# Reading mutations in a peroxidase minibinder

Target, a peroxidase from Candidatus Acetothermia bacterium: MAWIRVVDEADADGDLRACYSRIRSARGKVANIMKVHSLHPAAMEAHLDLYRTILFGPSGLSRQEGELLATAVSAFNGCAYCVRHHAAALRAHVKDEDLVAAIVSNPGTAPLGTRERAMVSYARTLTLTPDKTTEADVTRLREAGFADEEILSIALIVGYFNFVNRIALGLGVQATDGEVAGYRY

Starting binder, 68 residues: NKEEELEKKYQEYLWYYMQQEKKAGKSMLVNEKLAKKVLEALVKEFDLSEEEKEYIKELMRLDINRPF

In silico complex, binder last:
Amino acid sequence: MAWIRVVDEADADGDLRACYSRIRSARGKVANIMKVHSLHPAAMEAHLDLYRTILFGPSGLSRQEGELLATAVSAFNGCAYCVRHHAAALRAHVKDEDLVAAIVSNPGTAPLGTRERAMVSYARTLTLTPDKTTEADVTRLREAGFADEEILSIALIVGYFNFVNRIALGLGVQATDGEVAGYRY
Amino acid sequence: NKEEELEKKYQEYLWYYMQQEKKAGKSMLVNEKLAKKVLEALVKEFDLSEEEKEYIKELMRLDINRPF
Repeated sequence: MAWIRVVDEADADGDLRACYSRIRSARGKVANIMKVHSLHPAAMEAHLDLYRTILFGPSGLSRQEGELLATAVSAFNGCAYCVRHHAAALRAHVKDEDLVAAIVSNPGTAPLGTRERAMVSYARTLTLTPDKTTEADVTRLREAGFADEEILSIALIVGYFNFVNRIALGLGVQATDGEVAGYRY
Repeated sequence: NKEEELEKKYQEYLWYYMQQEKKAGKSMLVNEKLAKKVLEALVKEFDLSEEEKEYIKELMRLDINRPF
């Protein structure tokens, strides 16, 4: 599961049990990336709030665009756990197996349209060399047709999946077969 | 196009109902109960074809089944 102690749902009490119960009642399962927070239930709750706000709040982006960013960031970071999850979700939206495979292999060279390429290019710089980000990167997003509200959402989504990727990689979070198989669409 | 506009409407209604759940002290994550409320509200306000209803149901299934 992970390289640190994880308190599973069956053994949870207090604030942790309450947090797990809220996740289960909403989704029917708890992903391992959430369980790895088990020793810090307040952080688990805060993470969940951030996730809900960024991914489901007003963004101006389609679900497919959000999953593209999630997949691309995870591929750039080499986070196999995260790629497995987000590629499955992206595949449900894209319906083009060759394109999804190209994005997973190398998002930077995948055959994307202009709008999608701009997002992925920004995600690459902000993920791999964040200190090289300049105003020109934001200008290119505007030139590709993104409004400032959408540009903020792109930055937030990229930042969020970098946060998740680093936790998953840094603590050795492993997916179980049942964890990903629940995305049969 | 039609699907893009419909997805935008779906996202707006979903977020509204998620915020209502939060105000009531409940989970803000998408589940079948919340999705049913969203679908009912969209059907009540818009004249949706059967194809459009099925498209929204597909979007809901994807959102319910996200990683966490």

The site is mostly helical. The binder's first helix lies across target F56, its middle loop reaches target I23, A26 and R52, its third helix meets target R63 and H93, and its tail rests against target I33, M34 and Y51.

All structures and binding effects here come from computer prediction, with no laboratory measurement. Each variant is built on and compared with the working design, initially the starting binder.

## Q to M at position 11, M to F at 28, I to M at 64

Problem: Binder Q11 hydrogen-bonds to the target's L61 backbone and touches its R63. Binder M28 meets target R52, and binder I64 grazes target R27. What do these nonpolar replacements do?

Solution: The variant ranks about level and is set aside. Binder M11 loses its hydrogen bond, while the M64 backbone gains one to target R27, possibly an even trade.

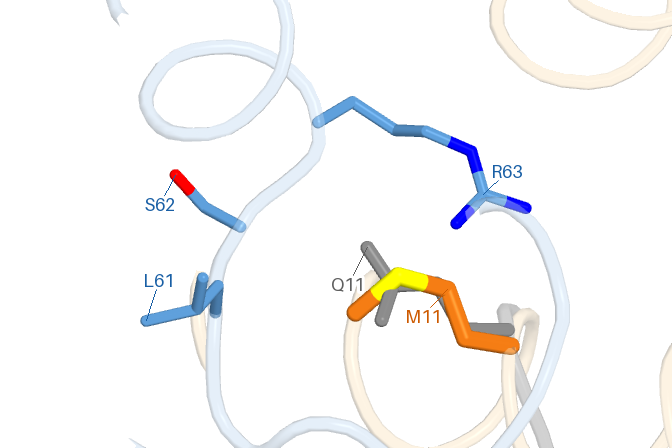
Q to M at position 11, old side chain gray and new orange, with target L61, S62 and R63 in blue. The close-ups each come from a single predicted structure, whose polar contacts are dashed; the text goes by what most predictions agree on, which may be fewer bonds.

## N to H at position 31, N to I at 65, R to E at 66

Problem: Binder N31 touches target A26, and binder N65 skims target Y183. The tail's R66 contacts target R27, Y51 and F56 and forms a salt bridge with target E67. How does the variant fare?

Solution: Predicted binding is essentially unchanged, and the working design stays. Binder E66 loses the arginine's bonds, but a new salt bridge from binder K22 to target D49 may compensate.

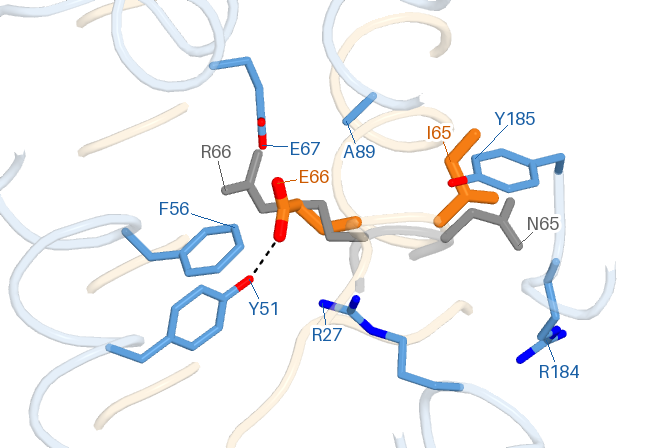
R to E at position 66 and N to I at 65, with target R27, Y51, E67 and Y185.

## M to E at position 28, Y to F at 55

Problem: The binder's loop residue M28 leans on target R52, while Y55 in its third helix has no lasting contact. What follows?

Solution: This variant is predicted to bind far more tightly and becomes the working design. Target R52 gains a backbone hydrogen bond with binder E28, a hydrogen bond with binder Q19 and packing from binder W15. Binder K22 pairs with target D49. Better engagement of R52 may outweigh placing an acid near target E45 and D49, though neither mutation is tested alone.

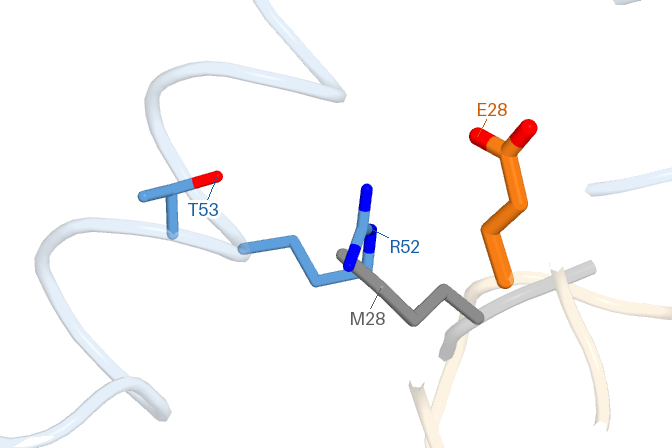
M to E at position 28, with target R52 and T53.

## M to W at position 18

Problem: M18, in the binder's first helix, sits against target R52 and F56. What does a large ring do here?

Solution: It is predicted to impair binding severely. Binder W18 keeps both neighbors, but binder L14 loses target F56, and binder W15 and Q19 lose target R52. The rigid ring probably crowds a space that suits flexible methionine.

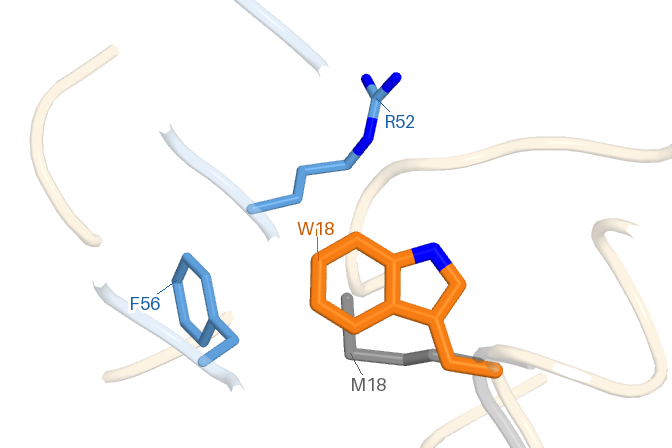
M to W at position 18, with target R52 and F56.

## Q to E at position 19

Problem: Binder Q19, on the same helix, hydrogen-bonds to target R52. Does a negative charge matter?

Solution: The variant ranks higher, and the mutation is carried forward. Binder E19 makes a salt bridge with target R52, and binder M18 gains a backbone hydrogen bond with that arginine. Glutamate likely adds attraction with little change in shape.

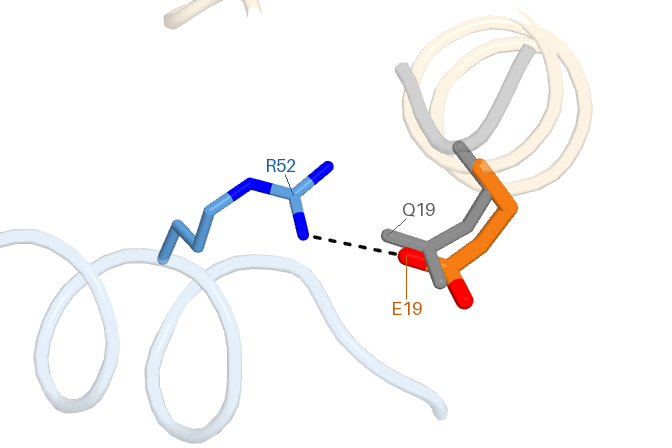
Q to E at position 19, with target R52.

## E to Y at position 7, L to M at 14, M to F at 18

Problem: Along the binder's first helix, E7 engages target S62 and R63, while L14 and M18 share target F56. What happens when all three change?

Solution: The variant ranks far lower. It cannot be placed reliably on the target, so contacts offer no explanation.

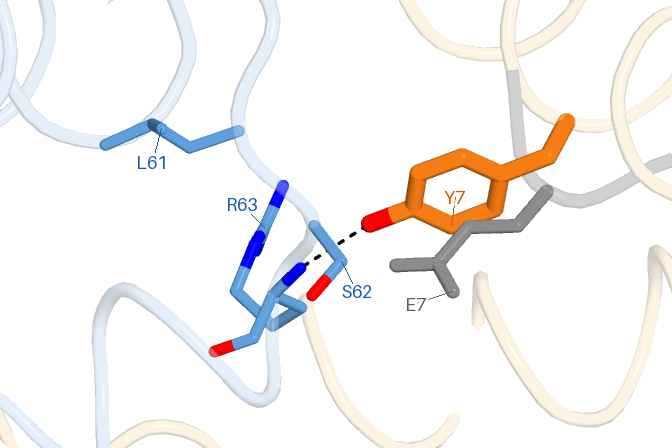
E to Y at position 7, with target L61, S62 and R63.

## M to Y at position 18, L to M at 29, D to A at 63

Problem: Binder M18 touches target R52 and F56, and the loop's L29 touches target I23 and A26. D63, in the binder's third helix, pairs with target R63. What is the effect?

Solution: Much weaker binding is predicted, with no trustworthy pose. A ring at position 18 and the removed acid are both suspects.

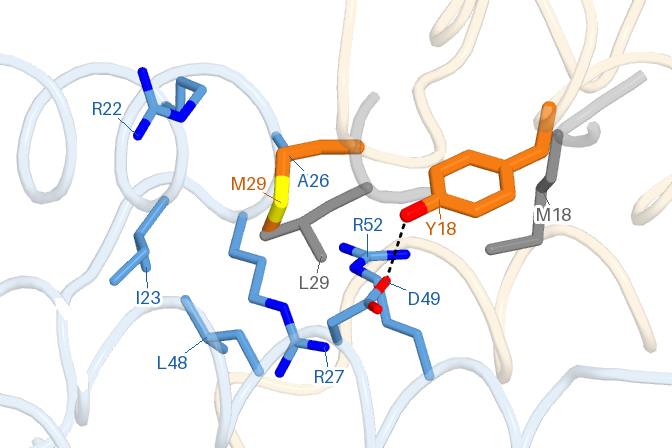
L to M at position 29 and M to Y at 18, with target I23, A26 and R52.

## S to Y at position 27, D to Q at 63

Problem: The binder's loop residue S27 brushes target R22. Binder D63 rests on target F56 and pairs with target R63. How do larger, neutral residues fare?

Solution: They are predicted to destabilize the complex greatly. Binder Y27 contacts target R22, D49 and R52, but binder Q63 lacks the salt bridge, and binder R66 loses bonds to target Y51 and L55. Those losses may dominate.

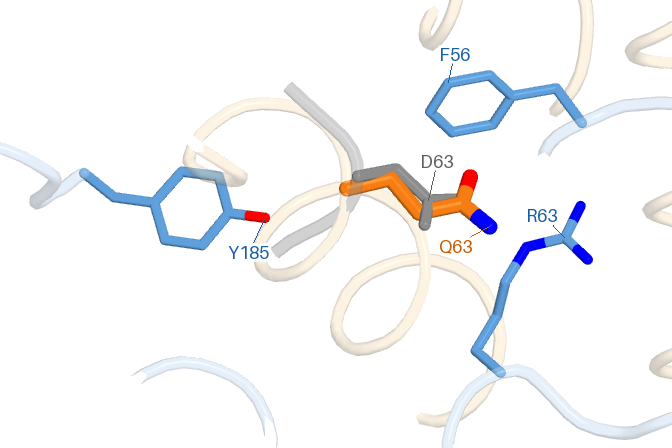
D to Q at position 63, with target F56, R63 and Y185.

## L to V at position 14, V to P at 30

Problem: Binder L14 and V30 reach target F56 from helix and loop. What comes of reshaping them?

Solution: The variant is predicted to bind more weakly. Binder P30 still meets target F56, but the shorter V14 does not, and binder L29 loses target I23. Thinner nonpolar packing is a plausible cause.

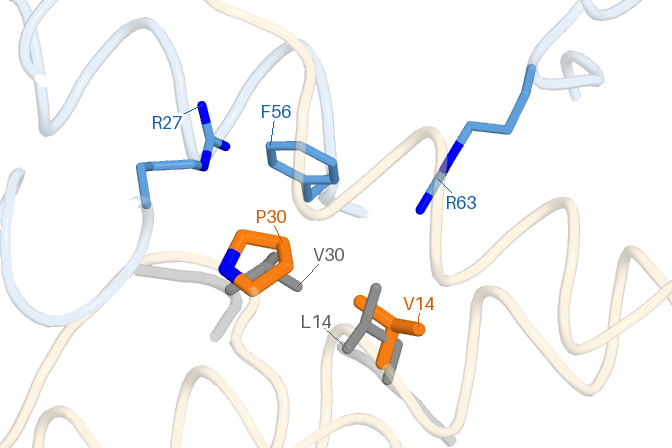
V to P at position 30 and L to V at 14, with target R27, F56 and R63.

## S to A at position 27, E to P at 28, F to H at 68

Problem: Binder S27 and E28 lightly touch target R22 and R52, respectively. The binder's last residue, F68, nestles among target R27, A31, I33, M34, L48 and Y51. Where does this variant rank?

Solution: It ranks far lower. Both loop replacements pack closer, but binder H68 retains only target M34 and Y51. A polar ring probably suits this largely nonpolar pocket poorly, though the mutation is not isolated.

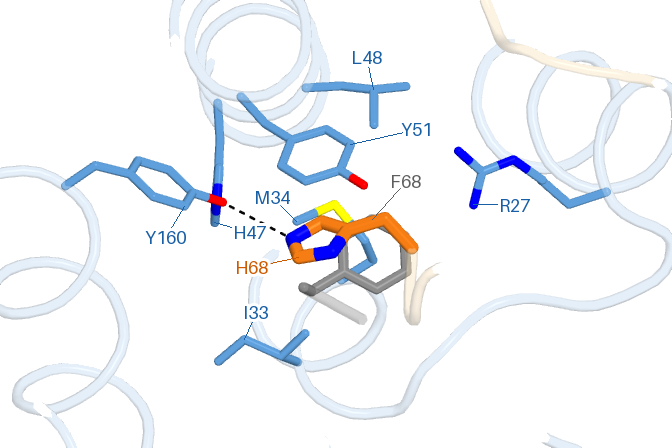
F to H at position 68, with the old binder overlaid on the new pose, and target I33, M34, L48 and Y51.

## D to N at position 63, N to Q at 65

Problem: Binder D63 pairs with target R63, and nearby binder N65 contacts target R27, Y183 and Y185. Do such similar replacements register?

Solution: Together they are predicted to impair binding sharply. Binder N63 offers target R63 a hydrogen bond in place of the salt bridge, and binder Q65 only skims target Y185. Either loss could be responsible.

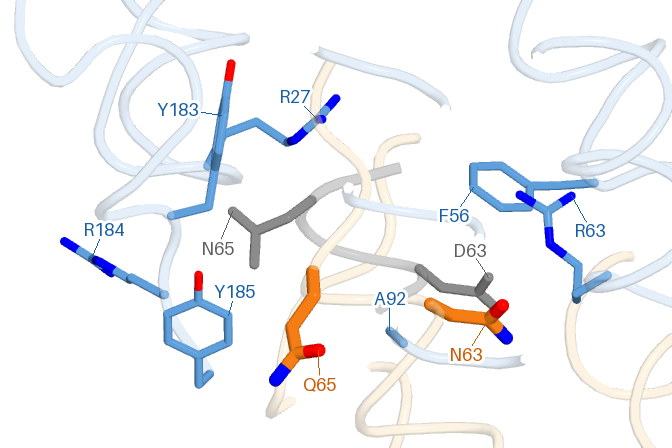
N to Q at position 65 and D to N at 63, with target R63, Y183 and Y185.

## E to Q at position 28, L to I at 29, P to I at 67

Problem: Binder E28 grazes target R52, and binder L29 meets target I23 and A26. The tail's P67 lies against target H85, H86, A89 and Y183. What results?

Solution: The complex is predicted to be much less stable. Binder Q28 engages target R52 and binder I29 swaps target A26 for L48, but binder I67 keeps only target Y183. Proline may help shape the tail.

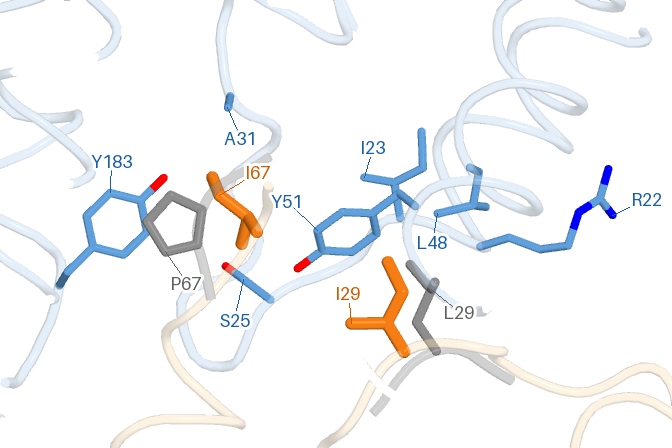
P to I at position 67 and L to I at 29, with target I23, L48 and Y183.

## E to P at position 28, D to N at 63

Problem: Binder E28 scarcely reaches target R52, whereas binder D63 pairs with target R63. What if both acids go?

Solution: The variant ranks much lower. Binder P28 adds packing on target R22, L48 and R52, yet the salt bridge at 63 disappears, along with bonds from binder R66 to target Y51 and L55. This again suggests that the aspartate matters.

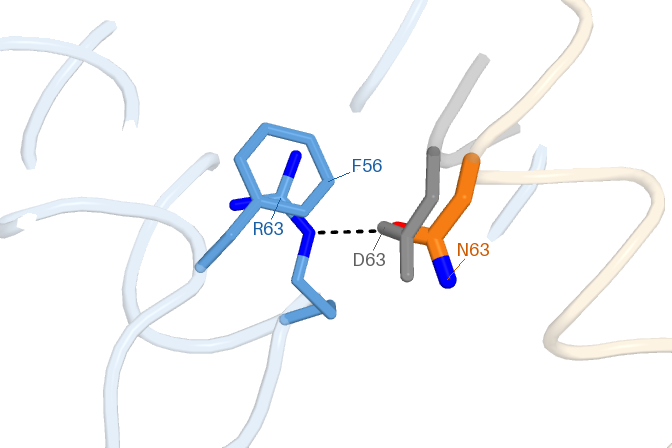
D to N at position 63, with target F56 and R63.

## V to N at position 30

Problem: Binder V30 touches target F56. How does a polar residue behave there?

Solution: It is predicted to destabilize the complex markedly. Binder N30 finds no lasting partner, the pose shifts, and binder E7 loses target S62 and R63. Nonpolar contact here seems to help seat the binder.

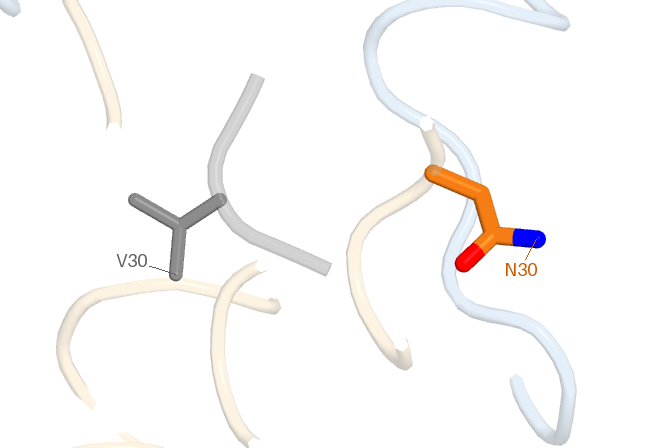
V to N at position 30, with the old binder overlaid on the new pose and no target residue drawn.

## E to R at position 12, E to D at 21, N to T at 31

Problem: E12 and E21, in the binder's first helix, have no persistent target contacts. The loop's N31 touches target A26. What changes?

Solution: The mutations are predicted to improve binding, and all three join the working design. Their own contacts stay the same, leaving the cause unclear. The benefit may be indirect: binder K22 now engages target D49 and R52, and binder E28 rests on target R22.

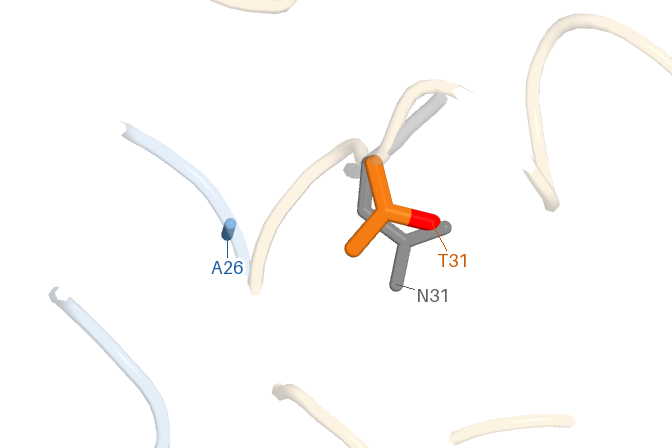
N to T at position 31, with target A26.

## S to N at position 27, L to Q at 59, R to N at 66

Problem: Binder S27 bonds to the target's R22 backbone, and L59 in the binder's third helix brushes target H93. Binder R66 engages target R27, Y51, L55, F56 and E67. How does the variant compare?

Solution: It ranks lower. Binder N66 loses target L55 and replaces the salt bridge to target E67 with a hydrogen bond. Since arginine was earlier removed without net cost, other losses, such as binder L14 leaving target F56, may contribute.

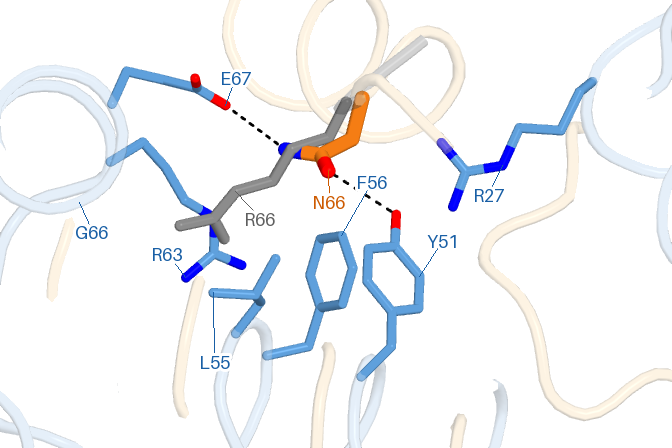
R to N at position 66, with target Y51, L55, F56 and E67.

## E to M at position 28, P to I at 67, F to H at 68

Problem: Binder E28 now forms a salt bridge with target R22. Binder P67 meets target H85, H86 and A89, and binder F68 fills its pocket. What do these mutations bring?

Solution: The variant is predicted to bind far more weakly. Binder M28 packs widely but has no charge, I67 leaves proline's partners, and H68 keeps only target L48 and Y51. A poorly seated tail is one likely cause.

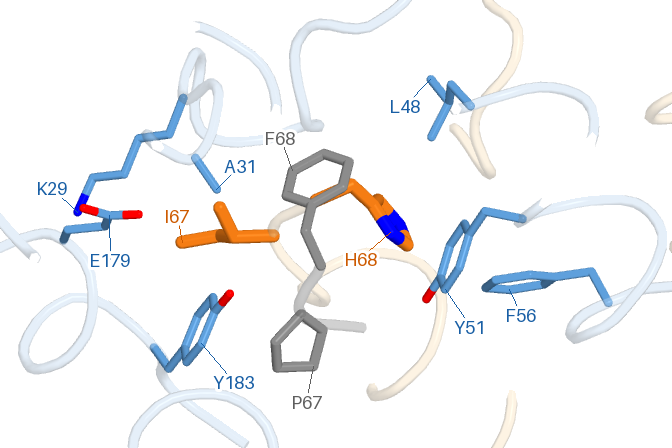
F to H at position 68 and P to I at 67, with the old binder overlaid on the new pose, and target L48, Y51 and Y183.

## M to Q at position 18, E to R at 19, L to F at 29

Problem: Binder M18 covers target R52 and F56, binder E19 pairs with target R52, and binder L29 touches target I23, A26, R27 and Y51. What is expected?

Solution: The variant ranks far lower. Binder F29 remains packed, but Q18 hardly reaches target F56, and binder R19 loses target R52, plausibly through charge repulsion.

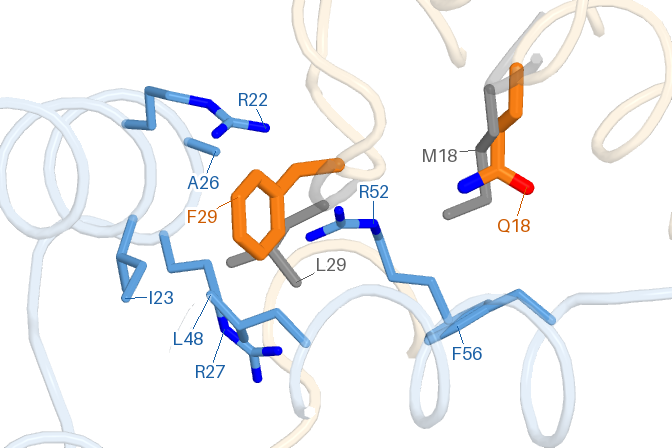
L to F at position 29 and M to Q at 18, with target I23, A26, R52 and F56.

## The resulting design

The best design ranks far above the start and has a confidently predicted interface. It carries E to R at position 12, Q to E at 19, E to D at 21, M to E at 28, N to T at 31 and Y to F at 55.

Final sequence: NKEEELEKKYQRYLWYYMEQDKKAGKSELVTEKLAKKVLEALVKEFDLSEEEKEFIKELMRLDINRPF

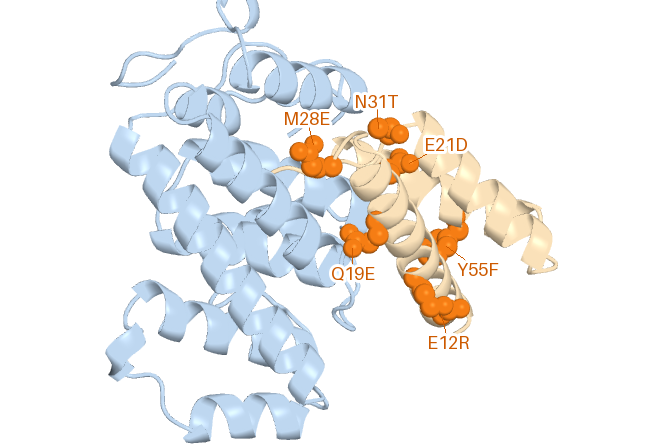
The final complex, with the target pale blue, the binder pale orange and the changed side chains as orange spheres.

## What this target wants

The predictions favor nonpolar side chains around target F56, supplied by binder L14, W15, M18 and V30. Single mutations argue against a bulky ring at 18 or a polar residue at 30.

They also favor acids facing target arginines. Binder E19 opposite target R52 is the clearest case. Binder D63 opposite target R63, and binder E28 by target R22 and R52, are supported only by combined mutations.

Combined mutations likewise favor proline at binder position 67 and phenylalanine at 68, while the evidence for arginine at 66 is mixed. For predicted binding, avoid neutralizing the interface acids or putting a polar ring in the tail's pocket, even when a variant adds contacts elsewhere.